# Side-chain swaps in a minibinder against a cAMP phosphodiesterase

The target, from a Synechococcales cAMP phosphodiesterase: MRWFGWVVAAPMALGLSSAVQAQQAQKEPATDQQLFLYQGMGANVTCNLVLQGVPFTKAFPAAVNMVSGAIAFGHDSTIIQSGKPVKLDPQQLQNGAAIGIAGSVSNSCGKEFKGADKTEIDKLTAQIKQSIQAAPKP

The starting binder, 82 residues long: SSVAEDFRAVDEAFKEIYEFGKKVGDPEAVRAFIEEKLKEYPDSPKVQELLKLLLKNPDAVRSEALKAYIQAIRSVLGDDSQ

The two are predicted to dock like this:
């Protein structure tokens, strides 16, 4: 359950994100443990809603927004990557959250999905795998 | 326990921790409350995993994460309990 999407984006965020630290020193970058926590929370939102009969296509975006929001507002969109703070833009946050949540759901409650929900998680997982394999080197 | 019960237990625990943390400002009291929740769900692997991560990140209780979690569920279900 790794945060794949945000790793690829980090080289583009050269030290310009340091201006945010000068503006508000009390917010710290999200650590790997915090990202793991948020990813697990997002997967739990998705699983709880789908098991209550909410379609995956409705539950999953809500979970993605939850995790993205936790990082954006709690950590000023900043994570630790290779020991350095890296500020992510909104699309990078959404993509990273989606990859992490989808992986966690697929390995847990997604195994019990049926019908359209199973189709959607399988499609999403395949799309993520394709995107990671097709991603250009920085 | 079943997969559904495991995820429901996490949801229940997070709601209780959020409400406690809102009322109680003391980080040590919140940590002790989380430790009690871990004892209440000894057979739930997801509760054990996520609450232990929460203990390592106690500021997360008062952070945007738990608030966002609860709001995400409410926004989708249209909860009448507002």
């Amino acid at each position: 359950m790794r945060w794949f999407g945000w790793v690829v984006a980090a080289p583009m965020a050269l030290g310009l994100s340091s201006a945010v630290q000068a503006q508000q020193a009390q917010k710290e970058p999200a650590t790997d443990q915090q990202l793991f926590l948020y990813q697990g929370m997002g997967a739990n939102v998705t699983c709880n809603l789908v098991l209550q009969g909410v379609p995956f296509t409705k539950a999953f975006p809500a979970a993605v927004n939850m995790v993205s929001g936790a990082i954006a507002f709690g950590h000023d969109s900043t994570i630790i990557q290779s020991g350095k703070p890296v500020k992510l833009d909104p699309q990078q946050l959404q993509n990273g959250a989606a990859i992490g949540i989808a992986g966690s759901v697929s390995n847990s409650c997604g195994k019990e999905f049926k019908g359209a929900d199973k189709t959607e998680i399988d499609k999403l997982t395949a799309q993520i795998k394709q995107s990671i394999q097709a991603a250009p080197k920085p | 326990s079943s997969v559904a019960e495991d995820f429901r237990a996490v949801d229940e625990a997070f709601k209780e921790i959020y409400e406690f943390g809102k009322k109680v400002g003391d980080p040590e009291a919140v940590r002790a409350f989380i430790e009690e929740k871990l004892k209440e769900y000894p057979d739930s692997p997801k509760v054990q995993e996520l609450l232990k991560l929460l203990l390592k990140n106690p500021d997360a209780v008062r952070s945007e994460a738990l608030k966002a979690y609860i709001q995400a569920i409410r926004s989708v279900l249209g909860d009448d309990s507002q």

The site is mostly helical. Target residues L37, M41, V45, L49 and M66 offer a nonpolar surface, alongside the polar amides of N44 and N48. The binder meets it mainly through helices 1, 3 and 5.

All structures and outcomes here are computed predictions, untested by experiment. Each candidate is built from the baseline, the best design so far, and compared with it. Swaps always name binder residues.

## Y69R and A72S

For this variant, we'd expect far weaker binding than the baseline's. In helix 5, Y69 lies against target M41, V45 and M66 and hydrogen-bonds to target N44, while A72 touches target M66. The candidate cannot be placed reliably, perhaps because both swaps bring polar groups to a greasy patch.

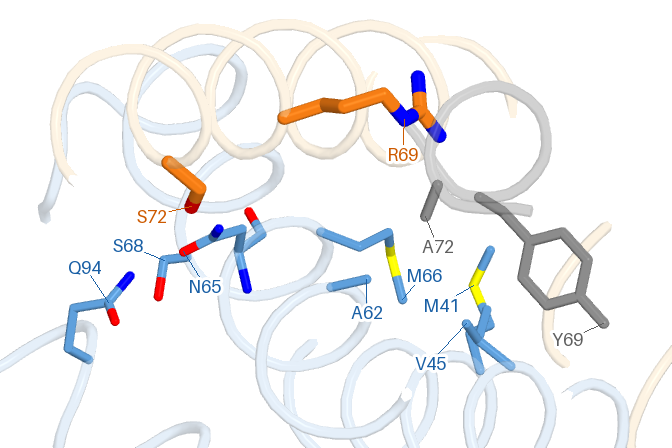
Y69R and A72S laid onto the baseline pose, with old side chains gray, new ones orange and target residues, including M41, V45 and M66, blue. Each close-up shows one of several predicted models, with close polar atoms joined by dashes; a bond that most other predictions lack is treated as absent in the text.

## L54I and E64M

The binder bearing L54I and E64M is predicted to fall far below the baseline. L54 in helix 3 only grazes target L37, and E64 in helix 5 only grazes target F73 and G74. No dependable pose emerges, a loss these faint contacts do not explain.

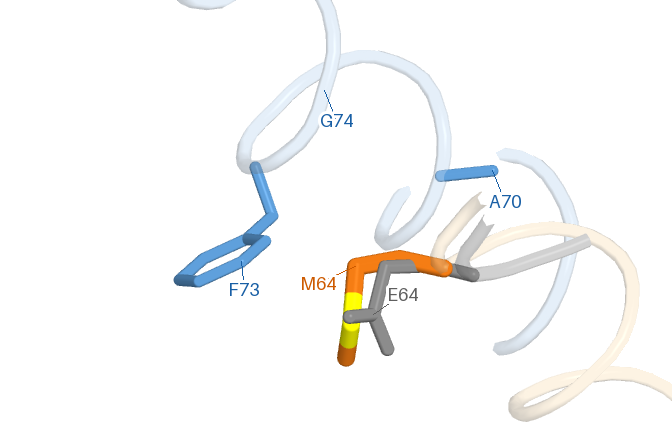
E64M with target A70, F73 and G74.

## L50W, A60M, L66F and L77D

Should these swaps be adopted, the target is expected to be held more weakly. W50 extends beyond leucine's contact with target G40 to L37, M41 and N44. M60 gains packing against target L37 and Y38, and F66 stays marginal. However, D77 gives up target L49, and helix 1 loses contacts with target M41 and N44. These losses may outweigh the new packing.

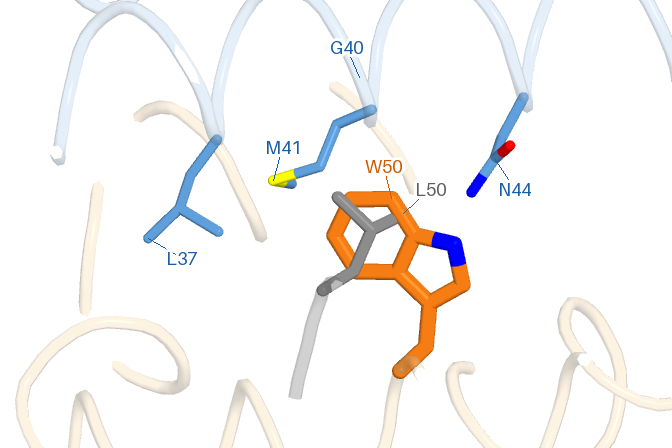
L50W with target L37, G40, M41 and N44.

## F7E, E49H, E64Y and V76A

This variant's affinity is estimated to be far lower than the baseline's. F7 rests on target N44, C47, S108 and C109, and V76 on target L49, V54 and K58, while E49 and E64 make little or no contact. Stripping nonpolar surface from both patches may explain why no convincing complex forms.

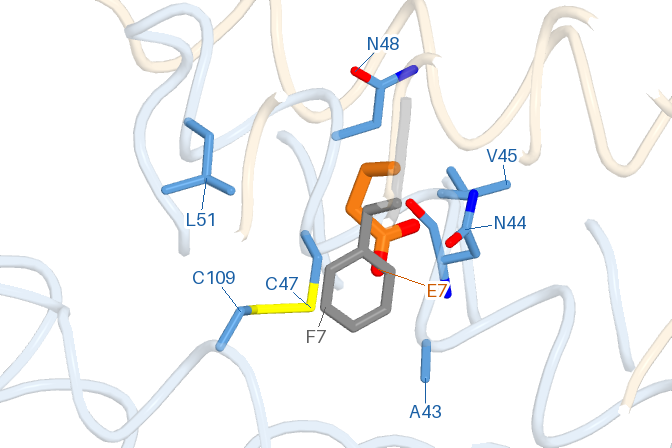
F7E laid onto the baseline pose, with target N44, C47, N48 and C109.

## Y69I

For Y69I, we'd expect binding to be much weaker than the baseline's. The candidate has no reliable pose. Isoleucine is hydrophobic, but lacks tyrosine's broad ring against target M41, V45 and M66 and its hydroxyl for target N44. Greasiness alone appears insufficient here.

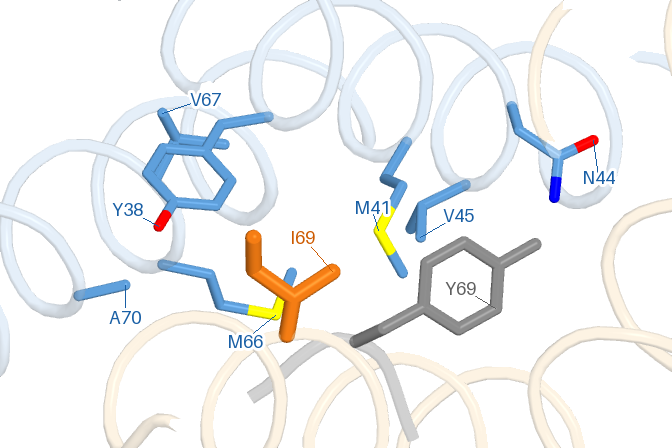
Y69I with target M41, N44, V45 and M66.

## Y69R and I73V

The binder bearing Y69R and I73V greatly underperforms the baseline in prediction. Its placement is again uncertain. Valine shortens the side chain touching target V45, but the missing tyrosine is the likelier cause, since replacing it alone is so costly.

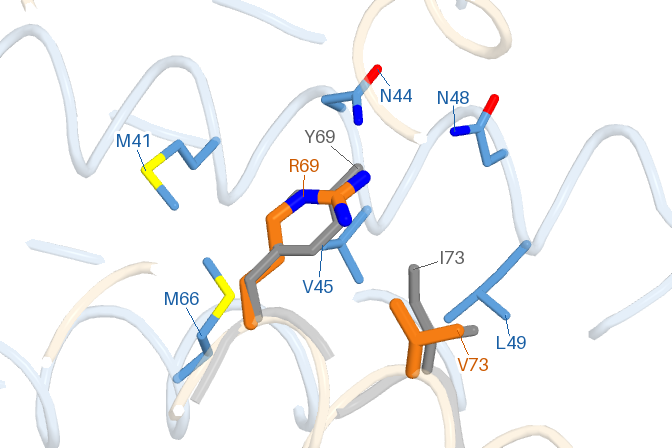
Y69R and I73V with target M41, N44, V45 and M66.

## F7H

With F7H adopted, the target is predicted to be held far more tightly. In helix 1, histidine retains phenylalanine's packing against target N44 and C47 and its backbone hydrogen bond to N44. It trades target S108 and C109 for N48 and adds a hydrogen bond to N44. A ring with polar nitrogens plausibly suits these amides better. This candidate becomes the baseline.

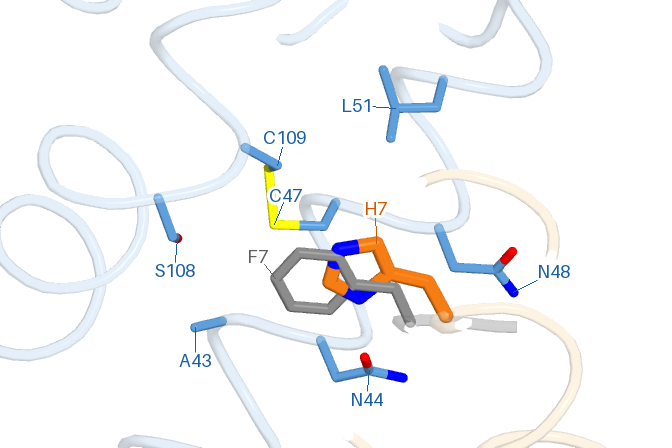
F7H with target N44, C47, N48, S108 and C109.

## D11F and A60V

This variant's affinity is estimated to be higher than the baseline's. A60 in helix 4 scarcely reaches target L37, whereas V60 settles against L37 and Y38. F11 surrenders aspartate's hydrogen bonds to target N44 and N48 and only brushes them. Valine's packing may supply the gain, though the swaps are not separated. Both carry forward.

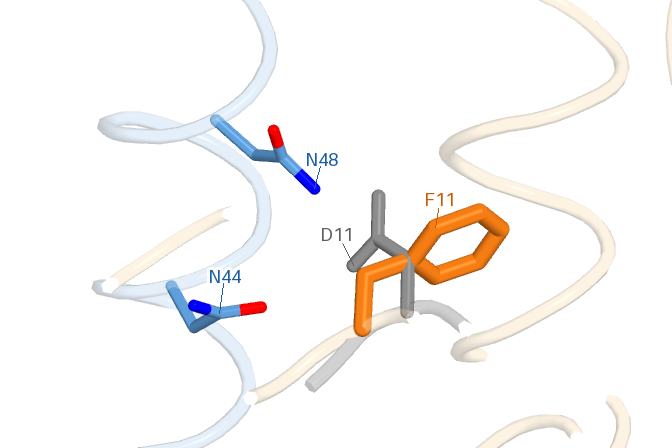
D11F with target N44 and N48.

## R8L

For R8L, we'd expect binding on par with the baseline's. R8 in helix 1 skims target N48. L8 makes a backbone hydrogen bond to it, without evident benefit, and the baseline stands.

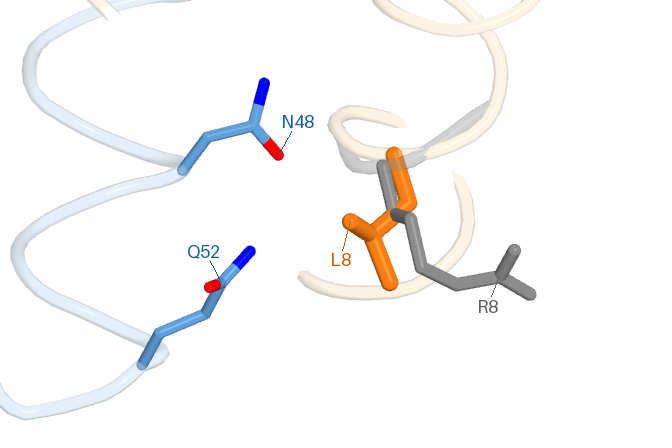
R8L with target N48 and Q52.

## R8Q

The binder bearing R8Q is predicted to perform like the baseline. Glutamine skims target N48, as arginine does, and also Q52, suggesting a peripheral position. R8 stays.

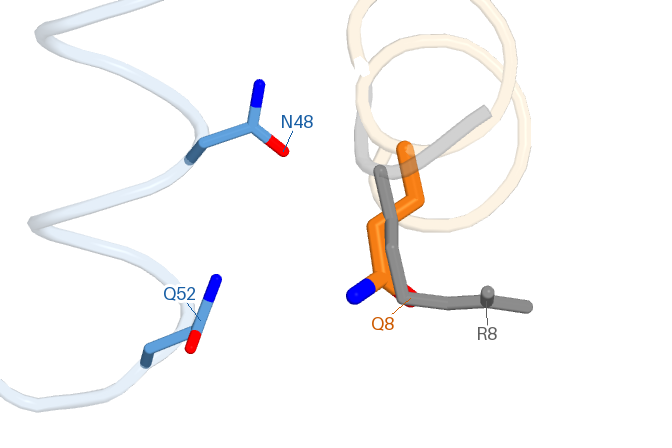
R8Q with target N48 and Q52.

## V3P, L50R, L66F and Q71D

Should these swaps be adopted, we'd expect a tighter hold on the target. V3 touches target C109 and E112, while P3 touches target S108 and E112. Nearby, A4 gains a backbone hydrogen bond to target E112, and H7 a hydrogen bond to target S108. F66 packs against target M41, which leucine hardly reaches. R50 loosens contact with target G40, and position 71 remains off the interface.

Proline may reseat the start of helix 1, and aromatic rings pair well with methionine, but no swap can be credited alone. All four enter the baseline.

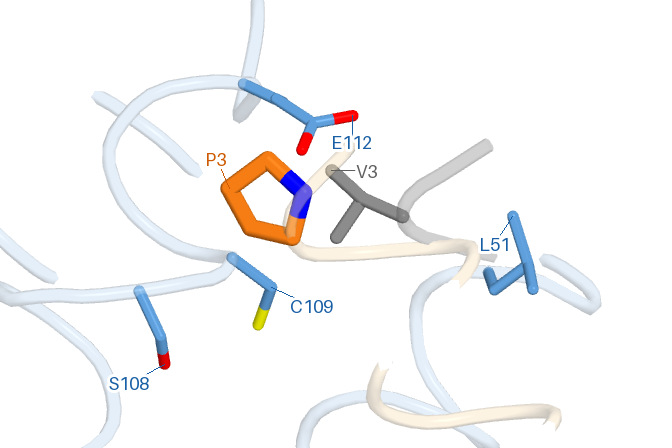
V3P with target L51, S108, C109 and E112.

## A4V, F11R, R50I and V60F

This variant's affinity is estimated to be far below the baseline's. V4 touches target L51 and E112 but loses the backbone hydrogen bond to E112, and P3 also parts from that glutamate. R11 gains a hydrogen bond to target N48, I50 stays marginal, and F60 adds target M41 to valine's contacts. Disturbing the start of helix 1 may cost more than these additions return.

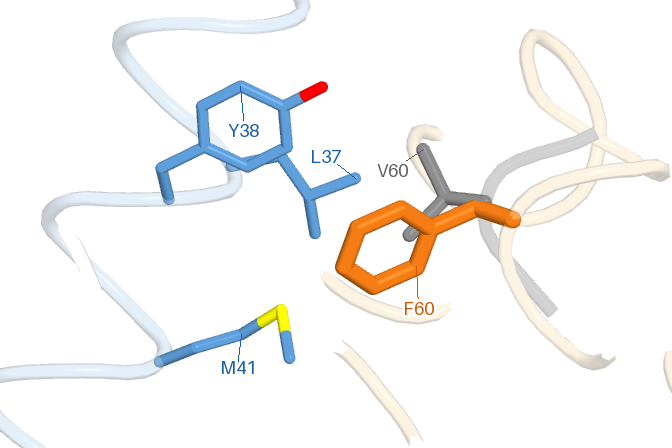
V60F with target L37, Y38 and M41.

## F11M and A65V

For this variant, we'd expect binding similar to the baseline's. M11 meets target N48 more closely than phenylalanine, and V65 adds target Y38 to alanine's contact with target A70. Meanwhile H7 loses target A43 and F14 loses target L37. The changes may cancel, and neither swap is kept.

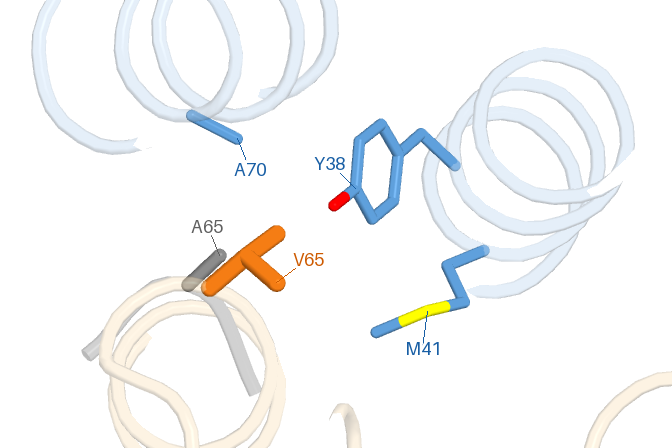
A65V with target Y38, M41 and A70.

## A4T, R8S, V60L and V76S

The binder bearing these swaps is predicted to underperform the baseline. T4 still hydrogen-bonds to target E112, S8 stays peripheral, and L60 keeps valine's partners. S76 retains target L49 but loses Q52 and V54, and binder I73 lets go of target L49. Thinner packing along helix 5 is a plausible cause.

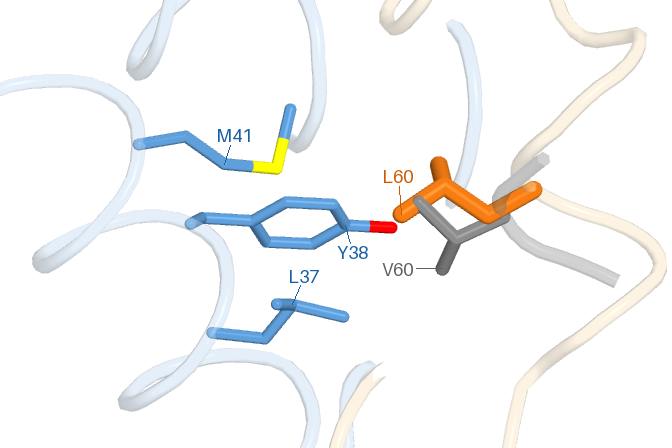
V60L with target L37, Y38 and M41.

## F11I

Should F11I be adopted, the modelled hold on the target is far weaker. Isoleucine actually contacts target N44 and N48 more closely than phenylalanine. Elsewhere, though, A4 and H7 lose their backbone hydrogen bonds to target E112 and N48 respectively, and F14 leaves target L37. Branching close to the backbone may nudge helix 1 out of position.

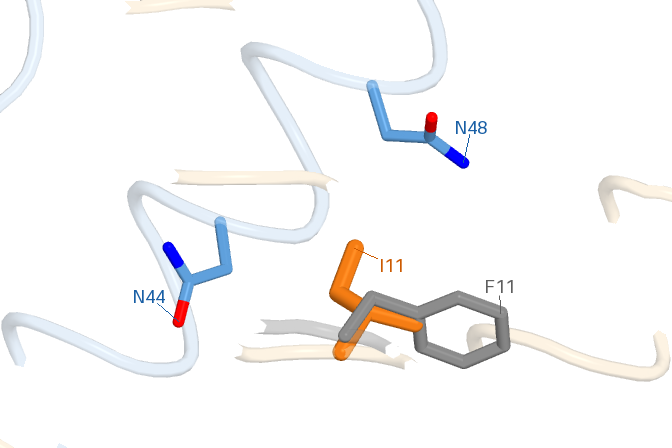
F11I with target N44 and N48.

## A68N and L77M

This variant's affinity is estimated to be close to the baseline's. Position 68 only grazes target M66 either way, while M77 keeps leucine's contact with target Q52 and adds N48. These helix 5 positions seem to tolerate the pair, and the baseline is unchanged.

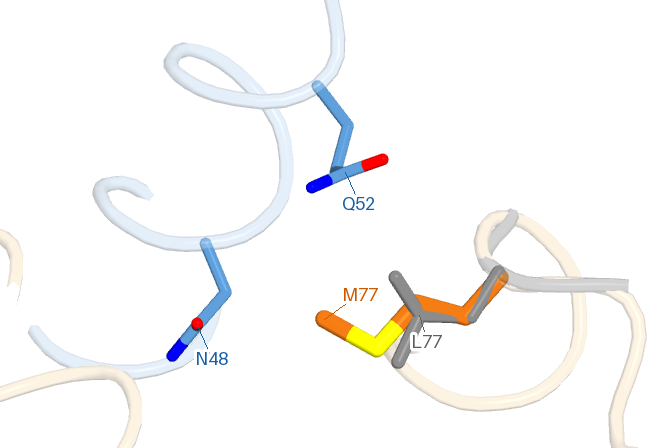
L77M with target N48 and Q52.

## R8H and K56N

For this pair, we'd expect binding to match the baseline's. Before and after, position 8 merely brushes target N48 and position 56 target Q33, so probably little is at stake. Neither swap carries forward.

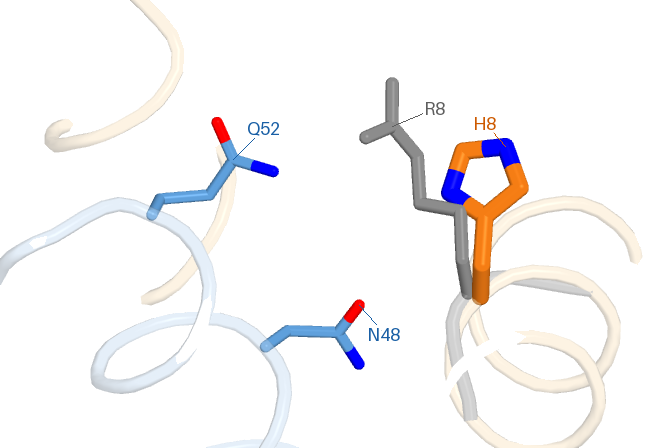
R8H with target N48 and Q52.

## F11Q, E49F, N57L and I73L

The binder bearing these swaps is predicted to fare far worse than the baseline. Its pose shifts. I73 spans target N44, V45, N48 and L49, but L73 keeps only target L49. L57 gains packing against target L37 and Y38, Q11 makes faint contact, and F49 has no lasting partner. Lost packing at position 73 may matter, though its effect is not isolated.

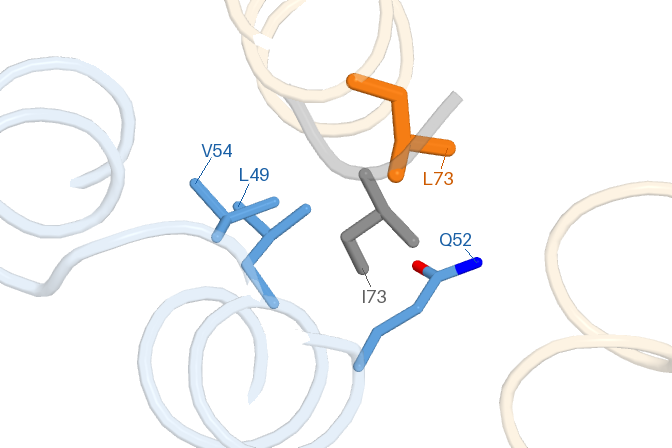
I73L with target L49, Q52 and V54, the old binder laid onto the new pose.

## The best design

The best design combines F7H, then D11F and A60V, then V3P, L50R, L66F and Q71D. It is predicted to bind far better than the starting binder.

Its sequence: SSPAEDHRAVFEAFKEIYEFGKKVGDPEAVRAFIEEKLKEYPDSPKVQERLKLLLKNPDVVRSEAFKAYIDAIRSVLGDDSQ

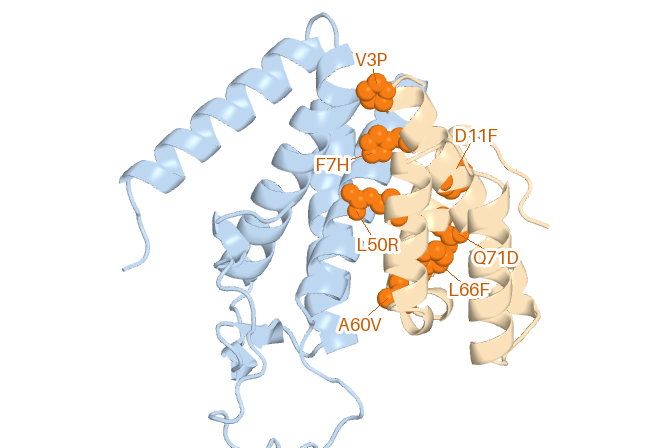
The final complex, with the target pale blue, the binder pale orange and side chains that differ from the start as orange spheres.

## What this target wants

The predictions favor rings that can hydrogen-bond to target N44. Histidine at binder position 7 gives a large gain by itself. Tyrosine at 69 also covers target M41, V45 and M66, and every candidate lacking it fares far worse.

Around these anchors, they favor nonpolar side chains: V60 against target L37 and Y38, F66 against target M41, I73 against target V45 and L49, and V76 against target L49 and V54. P3 and A4 hold the start of helix 1 beside target E112. Support for these choices comes from combined swaps and is less certain. Position 8 accepts varied side chains.

The predictions argue against isoleucine at binder position 11, where phenylalanine or probably methionine serves, and more tentatively against shrinking V76 or placing acids at 7 or 77. Above all, they discourage gaining local contacts at the expense of the hydrogen bonds that helix 1 makes through positions 4 and 7.